# Side-chain replacements in a minibinder against a Bacteroides DUF3788 protein

A surface that mixes exposed hydrophobic side chains with lysine and arginine poses a chemical problem: a binder must cover the nonpolar groups without stranding the charges away from water. Here that surface spans strands and loops of a DUF3788 family protein from an unclassified Bacteroides, and the binder is a three-helix design of 67 residues.

Target sequence: MSENVFLSKDVNPTEELIKANLADNYAQLEEIRKFIDDTFGETLEEWKNYGEKIGWLLKKLYKKRNLFFITVCDGYFNVTFVFGDKAVDSIVDSEISPSLKTALMEARKYAEGRGLSIKVEDDIYLPDIKKLLQIKVNN

Starting binder sequence: DFEEILEYIMSFLEALPDSKNRQIAEQILEILVKMLQEAKKKGDKKKEKQLKELIEELVMYIIAFDN

This is the structural model for those sequences.
């Protein structure tokens, strides 16, 4: 979160700024957006500033549920999911990368669920993110 | 104990009324970020790692309200 490029409430994120900061990995964001549009249809994007120490996060809303949060960093972005117990069980039984399963199982359980943050600095985790999106929607 | 400190912070926040827990979590976050900056200046890598983990947990707590 301290690596978020968008900290000030006075500077709203723009697509031009997102593209400039993500550089080569803007293509990864666009692939995730396309997957969501093709698979789930109507969704909304909403930016929210969580204070100066956290900054602006992009929320992706489907039927009033937040699918994930995106944090835009310098040259990469993070995708953060929050999963309830049913979704966690599905993830454990799935073909998700073992490192992500380990991170999820070690995560603290909050009232809202368990968090999983994925650093996207190349295309390695894109298949995992697509599967996690499907699990989030179905649970 | 670092794990014990995390548990106290989270248990304290979870016991607060909803109207205060986010505000206090943000105040704790500000303190932890200042401590992280000091640990970085001193080159204390162990404390830097521990503080990053605490900060990440607190950020997750704050944003998860919007899940």
């Amino acid at each position: 979160m301290s690596e978020n490029v968008f900290l000030s409430k006075d500077v709203n994120p723009t697509e031009e700024l997102i593209k400039a900061n993500l550089a080569d990995n803007y293509a990864q964001l666009e692939e995730i957006r396309k997957f969501i549009d093709d698979t789930f249809g109507e969704t909304l994007e909403e930016w929210k500033n969580y204070g100066e120490k956290i900054g602006w996060l992009l929320k992706k809303l489907y039927k009033k549920r937040n699918l994930f949060f995106i944090t835009v960093c310098d040259g990469y972005f993070n995708v953060t999911f929050v999963f309830g117990d049913k979704a966690v069980d599905s993830i454990v039984d799935s073909e998700i990368s073992p490192s992500l399963k380990t991170a999820l199982m070690e995560a603290r359980k909050y009232a809202e669920g368990r968090g999983l943050s994925i650093k996207v600095e190349d295309d390695i985790y894109l298949p995992d993110i697509k599967k996690l999106l499907q699990i989030k929607v179905n649970n | 104990d670092f794990e014990e400190i995390l548990e106290y912070i989270m248990s304290f926040l979870e016991a607060l009324p909803d109207s205060k827990n986010r505000q206090i979590a943000e105040q704790i976050l500000e303190i932890l970020v200042k401590m992280l900056q000091e640990a970085k200046k001193k080159g204390d890598k162990k404390k830097e790692k521990q503080l990053k983990e605490l900060i990440e947990e607190l950020v997750m707590y704050i944003i998860a309200f919007d899940n």

All structures and binding outcomes described here are computational estimates, and none has been measured. Each variant is made from, and compared with, the best design so far, called the parent sequence.

## 1. V59M/D66K

Predicted binding is reduced by V59M/D66K. Binder Asp66, just beyond helix 3, forms salt bridges with target Lys48 and Lys59, hydrogen-bonds to Tyr50 and rests against Phe69. Lysine keeps none of these contacts, plausibly because the basic patch repels it, and neighbouring binder Asn67 also disengages. Binder Met59 retains target Ile54 but loses Met1.

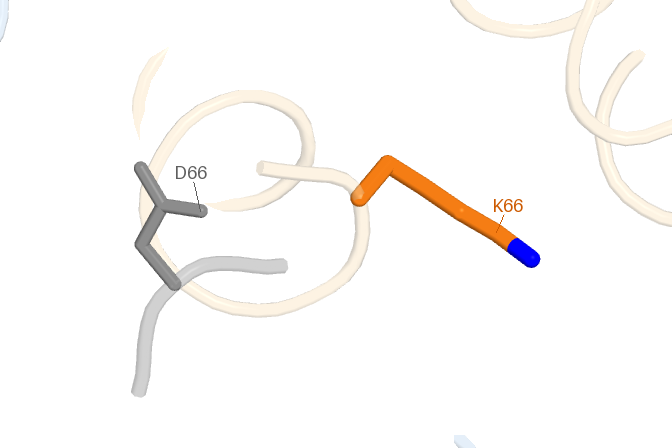
D66K is shown with the old binder overlaid on the new pose, the old side chain gray and the new orange; target residues, blue in close-ups, are too distant to appear here. Here and below, any dashes link polar atoms that lie close in one sampled model; a bond that most other predictions lack is treated as absent in the text.

## 2. E57W/Y61L

With E57W/Y61L in helix 3, the modelled interaction gets weaker. Binder Trp57 lies against target Arg108 and Tyr110 but lacks the glutamate's hydrogen bonds to Tyr110. Binder Leu61 still touches that tyrosine, so the cost may lie in the missing hydrogen bonds or the loss of an aromatic ring at position 61.

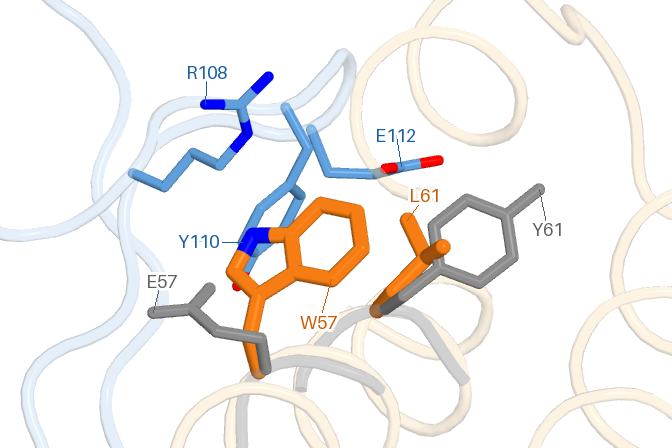
E57W/Y61L is shown with target Arg108, Tyr110 and Glu112.

## 3. E7Y/M60G

E7Y/M60G is predicted to be strongly deleterious. In helix 1, binder Glu7 gives up its salt bridge to target Arg108. In helix 3, Met60 covers target Thr80, Tyr110 and Gly115, whereas glycine makes no lasting contact, probably leaving a cavity and loosening the helix.

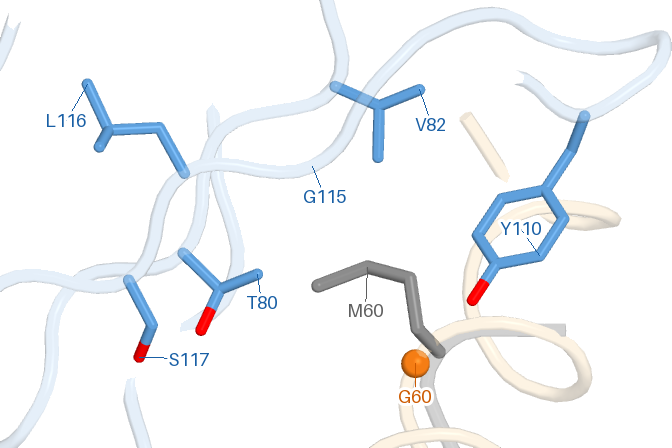
M60G is shown with target residues including Thr80, Tyr110 and Gly115.

## 4. M10W/I63M/N67W

The modelled interface deteriorates sharply with M10W/I63M/N67W. Binder Trp10 adds contact with target Tyr110, while Met63 trades target Tyr50 for Met1 and Thr80. The binder's terminal Trp67 touches more of the surface than asparagine does but loses the hydrogen bond to target Lys136. Added bulk appears to be a poor substitute for the original fit.

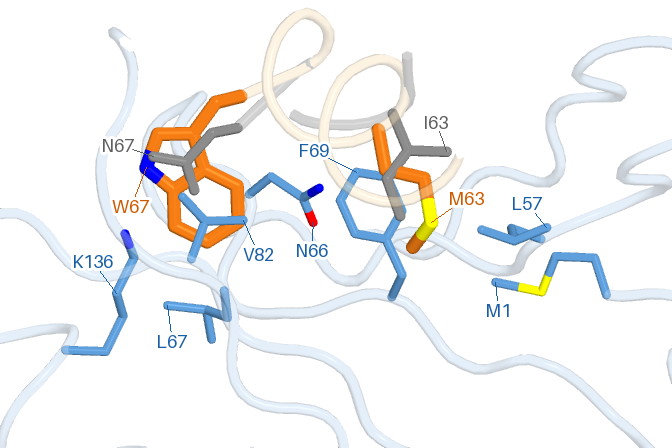
I63M/N67W is shown with target residues including Leu57, Phe69, Val82 and Lys136.

## 5. M10W/Y61W/A64D

M10W/Y61W/A64D comes out behind in the prediction. Both tryptophans touch target Tyr110. In helix 3, Asp64 gains hydrogen bonds to the backbone of target Ala111 and Glu112 but loses alanine's contact with Val82. Placing a carboxylate beside Glu112 may offset the new bonds, although the tryptophans could also be responsible.

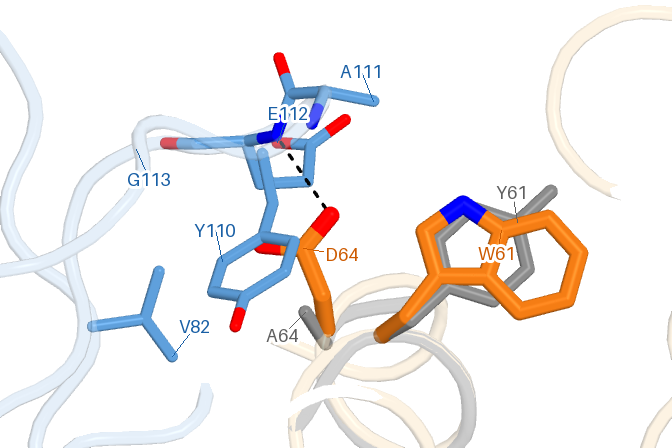
Y61W/A64D is shown with target Val82 and the loop from Tyr110 to Gly113.

## 6. E53K/V59T/Y61F

Predicted binding is improved by E53K/V59T/Y61F, and all three helix 3 replacements enter the parent sequence. Binder position 53 has no persistent target contact in either form. Thr59 keeps target Ile54 while releasing Met1, and Phe61 lies against target Tyr110 as the tyrosine does, suggesting that the hydroxyl is dispensable. These contacts do not explain the gain.

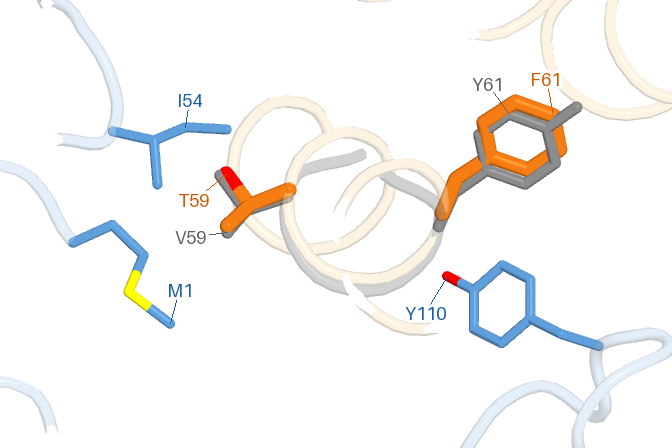
V59T/Y61F is shown with target Met1, Ile54 and Tyr110.

## 7. E7D/R22M/I62F

The modelled interaction gets much weaker with E7D/R22M/I62F. Binder Asp7 preserves the salt bridge to target Arg108, although binder Glu14 loses its own, and position 22 in helix 2 has no stable contact before or after. Phe62 touches target Ile54 just as isoleucine does. Its ring may fit poorly, but the contacts leave so large a loss unexplained.

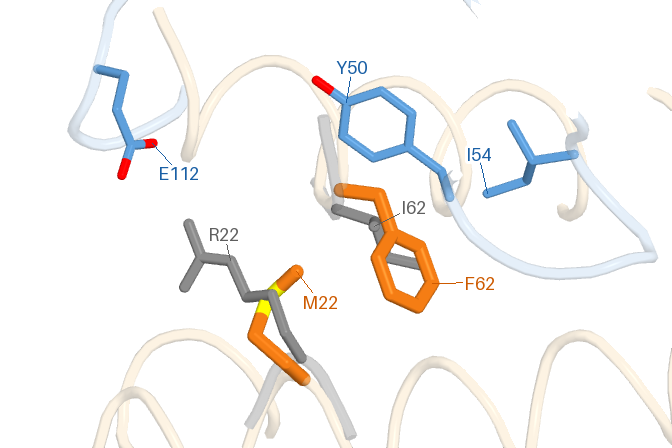
R22M/I62F is shown with target Tyr50, Ile54 and Glu112.

## 8. A15K/I63L

A15K/I63L is predicted to be deleterious. Position 15 in helix 1 stays off the interface, and Leu63 meets the same target residues as isoleucine: Tyr50, Leu57 and Phe69. Nearby, binder Ala64 and Asp66 lose contact with target Glu112 and Phe69, respectively, so the altered branching may shift how the end of helix 3 sits.

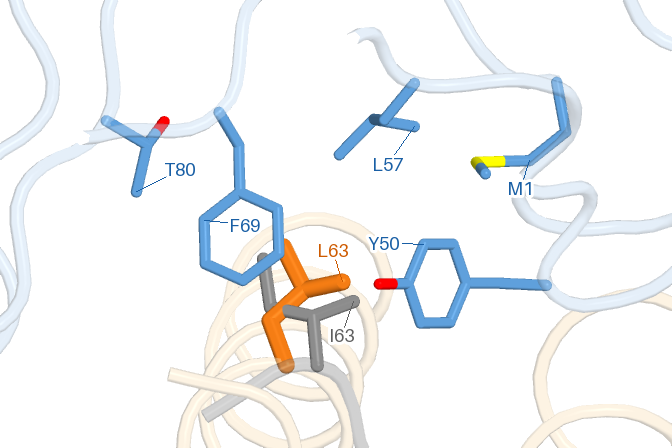
I63L is shown with target residues including Tyr50, Leu57 and Phe69.

## 9. E57I/M60H/A64G

With E57I/M60H/A64G, the modelled interface deteriorates. Binder Ile57 loses the hydrogen bonds to target Tyr110, and both it and Gly64 only graze the surface. His60 hydrogen-bonds to target Tyr110 and Ser117 but no longer covers Thr80. The new polar contacts apparently cannot repay the losses along the helix.

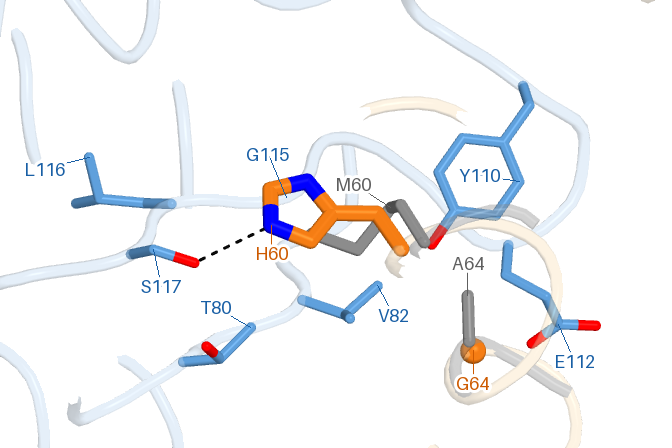
M60H/A64G is shown with target residues including Thr80, Tyr110, Glu112 and Ser117.

## 10. E57L/I63L/N67Q

Predicted binding is reduced for E57L/I63L/N67Q. Binder Gln67 keeps the asparagine's contacts and adds a hydrogen bond to the backbone of target Glu112. However, binder Leu57 can hydrogen-bond to target Tyr110 only through its backbone, and I63L again coincides with binder Asp66 leaving target Phe69. Either change could outweigh the added bond.

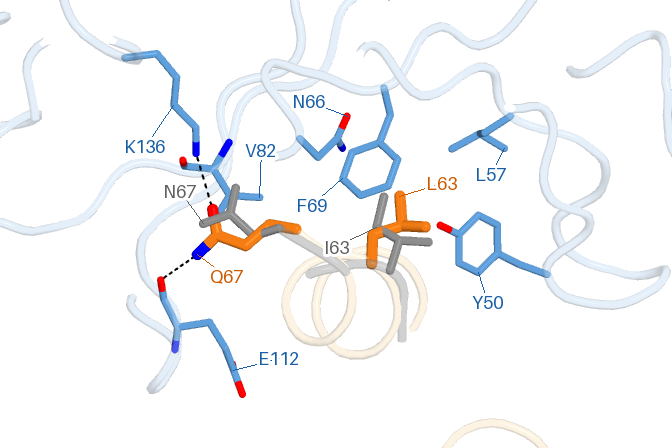
I63L/N67Q is shown with target residues including Phe69, Val82, Glu112 and Lys136.

## 11. E26K/E56S

E26K/E56S is predicted to be roughly neutral and is not carried forward. In helix 2, Lys26 rests against target Tyr50, which the glutamate only brushes, while binder position 56 makes no sustained contact either way. Neither carboxylate appears essential in this background.

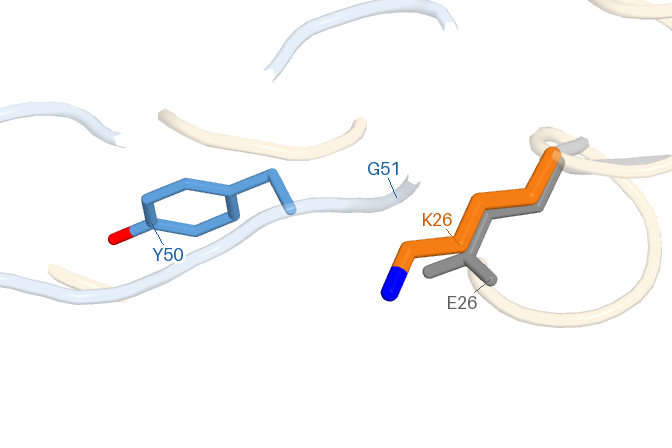
E26K is shown with target Tyr50 and Gly51.

## 12. F61Q/A64F

In the prediction, F61Q/A64F comes out behind the parent sequence. Binder Gln61 stays on target Tyr110 and hydrogen-bonds to Glu112. Phe64 spreads onto target Thr80 and Gly115, among others, while binder Met60 loses those same two partners. The ring seems to compete for space that methionine already fills.

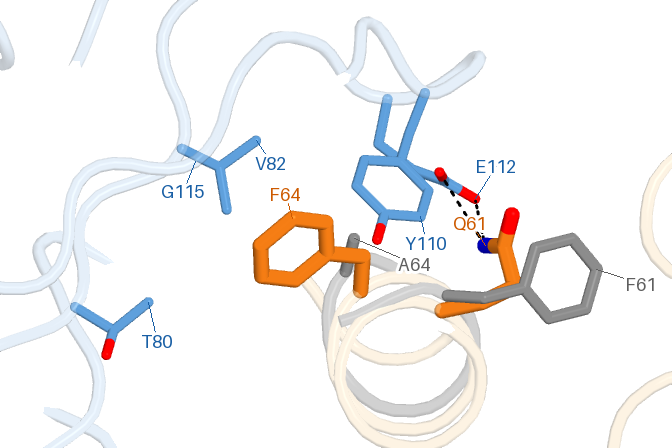
F61Q/A64F is shown with target Thr80, Val82, Tyr110, Glu112 and Gly115.

## 13. E7A/E57R

E7A/E57R makes the modelled interaction weaker. Binder Ala7 cannot form the salt bridge to target Arg108, and Arg57 brings a positive charge close to that residue while keeping only the backbone hydrogen bond to target Tyr110. Lost attraction and added repulsion probably both contribute.

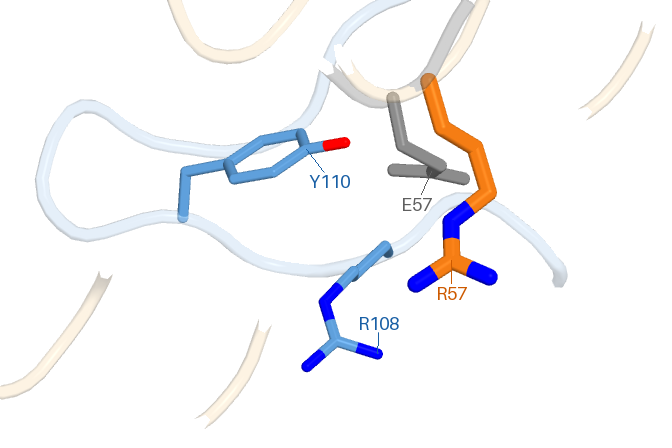
E57R is shown with target Arg108 and Tyr110.

## 14. E7K/N67G

The pair E7K/N67G is predicted to be deleterious. Target Arg108 loses its salt bridges from binder positions 7 and 14. At the binder's terminus, Gly67 only skims target Val82 and has no hydrogen bond to Lys136. The cost could arise at either site.

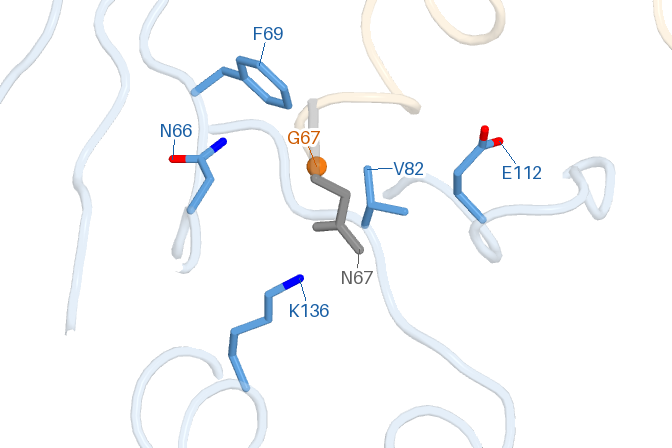
N67G is shown with target residues including Phe69, Val82 and Lys136.

## 15. E7I/D66N

Predicted binding is greatly reduced by E7I/D66N. Binder Ile7 touches target Arg108, but the salt bridges from positions 7 and 14 disappear. Binder Asn66, though shaped like aspartate, exchanges its links to target Lys48, Lys59, Tyr50 and Phe69 for a backbone hydrogen bond to Lys48. Together with D66K, this suggests that negative charge matters here, although neither replacement is tested alone.

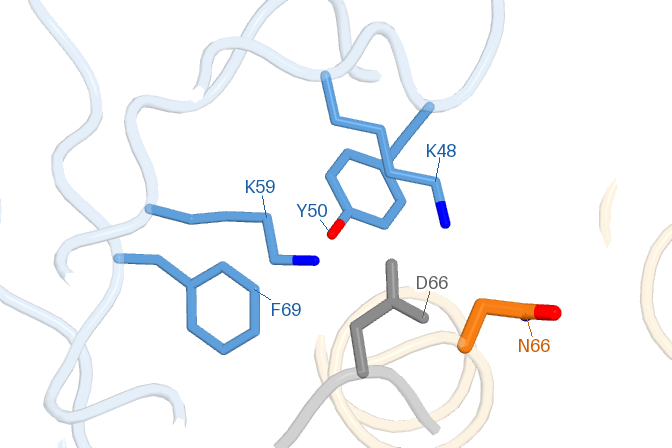
D66N is shown with target Lys48, Tyr50, Lys59 and Phe69.

## 16. M10E/E26K

The modelled interaction gets stronger with M10E/E26K, and both replacements are kept. In helix 1, Glu10 turns methionine's nonpolar contact with target Arg108 into a salt bridge. Binder Glu57 also pairs with that arginine, giving up its side-chain hydrogen bond to target Tyr110, and Glu7 loses its bridge. Binder Leu13 and Leu16 now reach target Arg108 and Tyr110, respectively. Lys26 only brushes target Tyr50 and Gly51 and also occurs in a neutral variant, making M10E the likelier, though unproven, source of the gain.

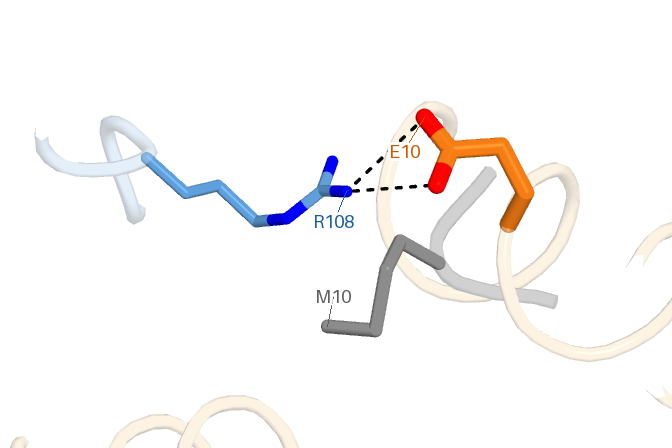
M10E is shown with target Arg108, with the old binder overlaid on the new pose.

## The final design and what the predictions favor

The best design carries M10E/E26K/E53K/V59T/Y61F. It comes out far ahead of the starting binder in the prediction, and its interface is modelled with confidence.

Final binder sequence: DFEEILEYIESFLEALPDSKNRQIAKQILEILVKMLQEAKKKGDKKKEKQLKKLIEELTMFIIAFDN

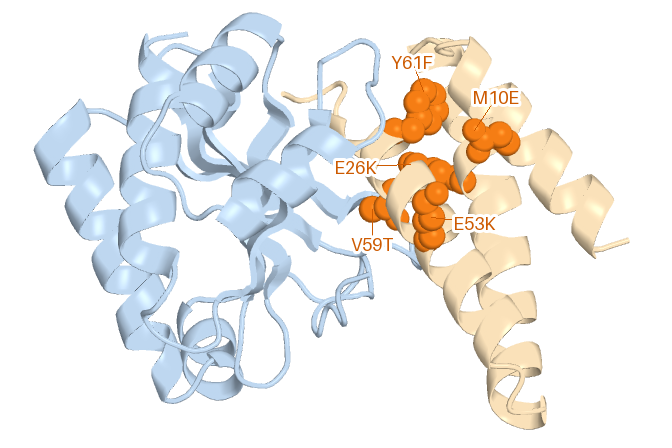
The final complex is shown with the target pale blue, the binder pale orange and the side chains that differ from the start as orange spheres.

Because replacements are always combined, preferences at single positions remain inferences. The predictions favor a closely fitted nonpolar face on helix 3: Met60 over target Thr80, Tyr110 and Gly115, Phe61 on Tyr110, Ile62 on Ile54, branched Ile63 among Tyr50, Leu57 and Phe69, and small Ala64 beside Val82 and Glu112.

Around this face, they favor acidic partners for the target's basic residues, with binder Asp66 between target Lys48 and Lys59, and binder Glu10 and Glu57 beside target Arg108. An amide at binder position 67 supplies a hydrogen bond to target Lys136. They disfavor neutralizing or reversing the charge at binder positions 57 and 66, cutting interface residues back to glycine, and introducing large aromatic rings at positions 10, 62, 64 or 67, even where these add contacts.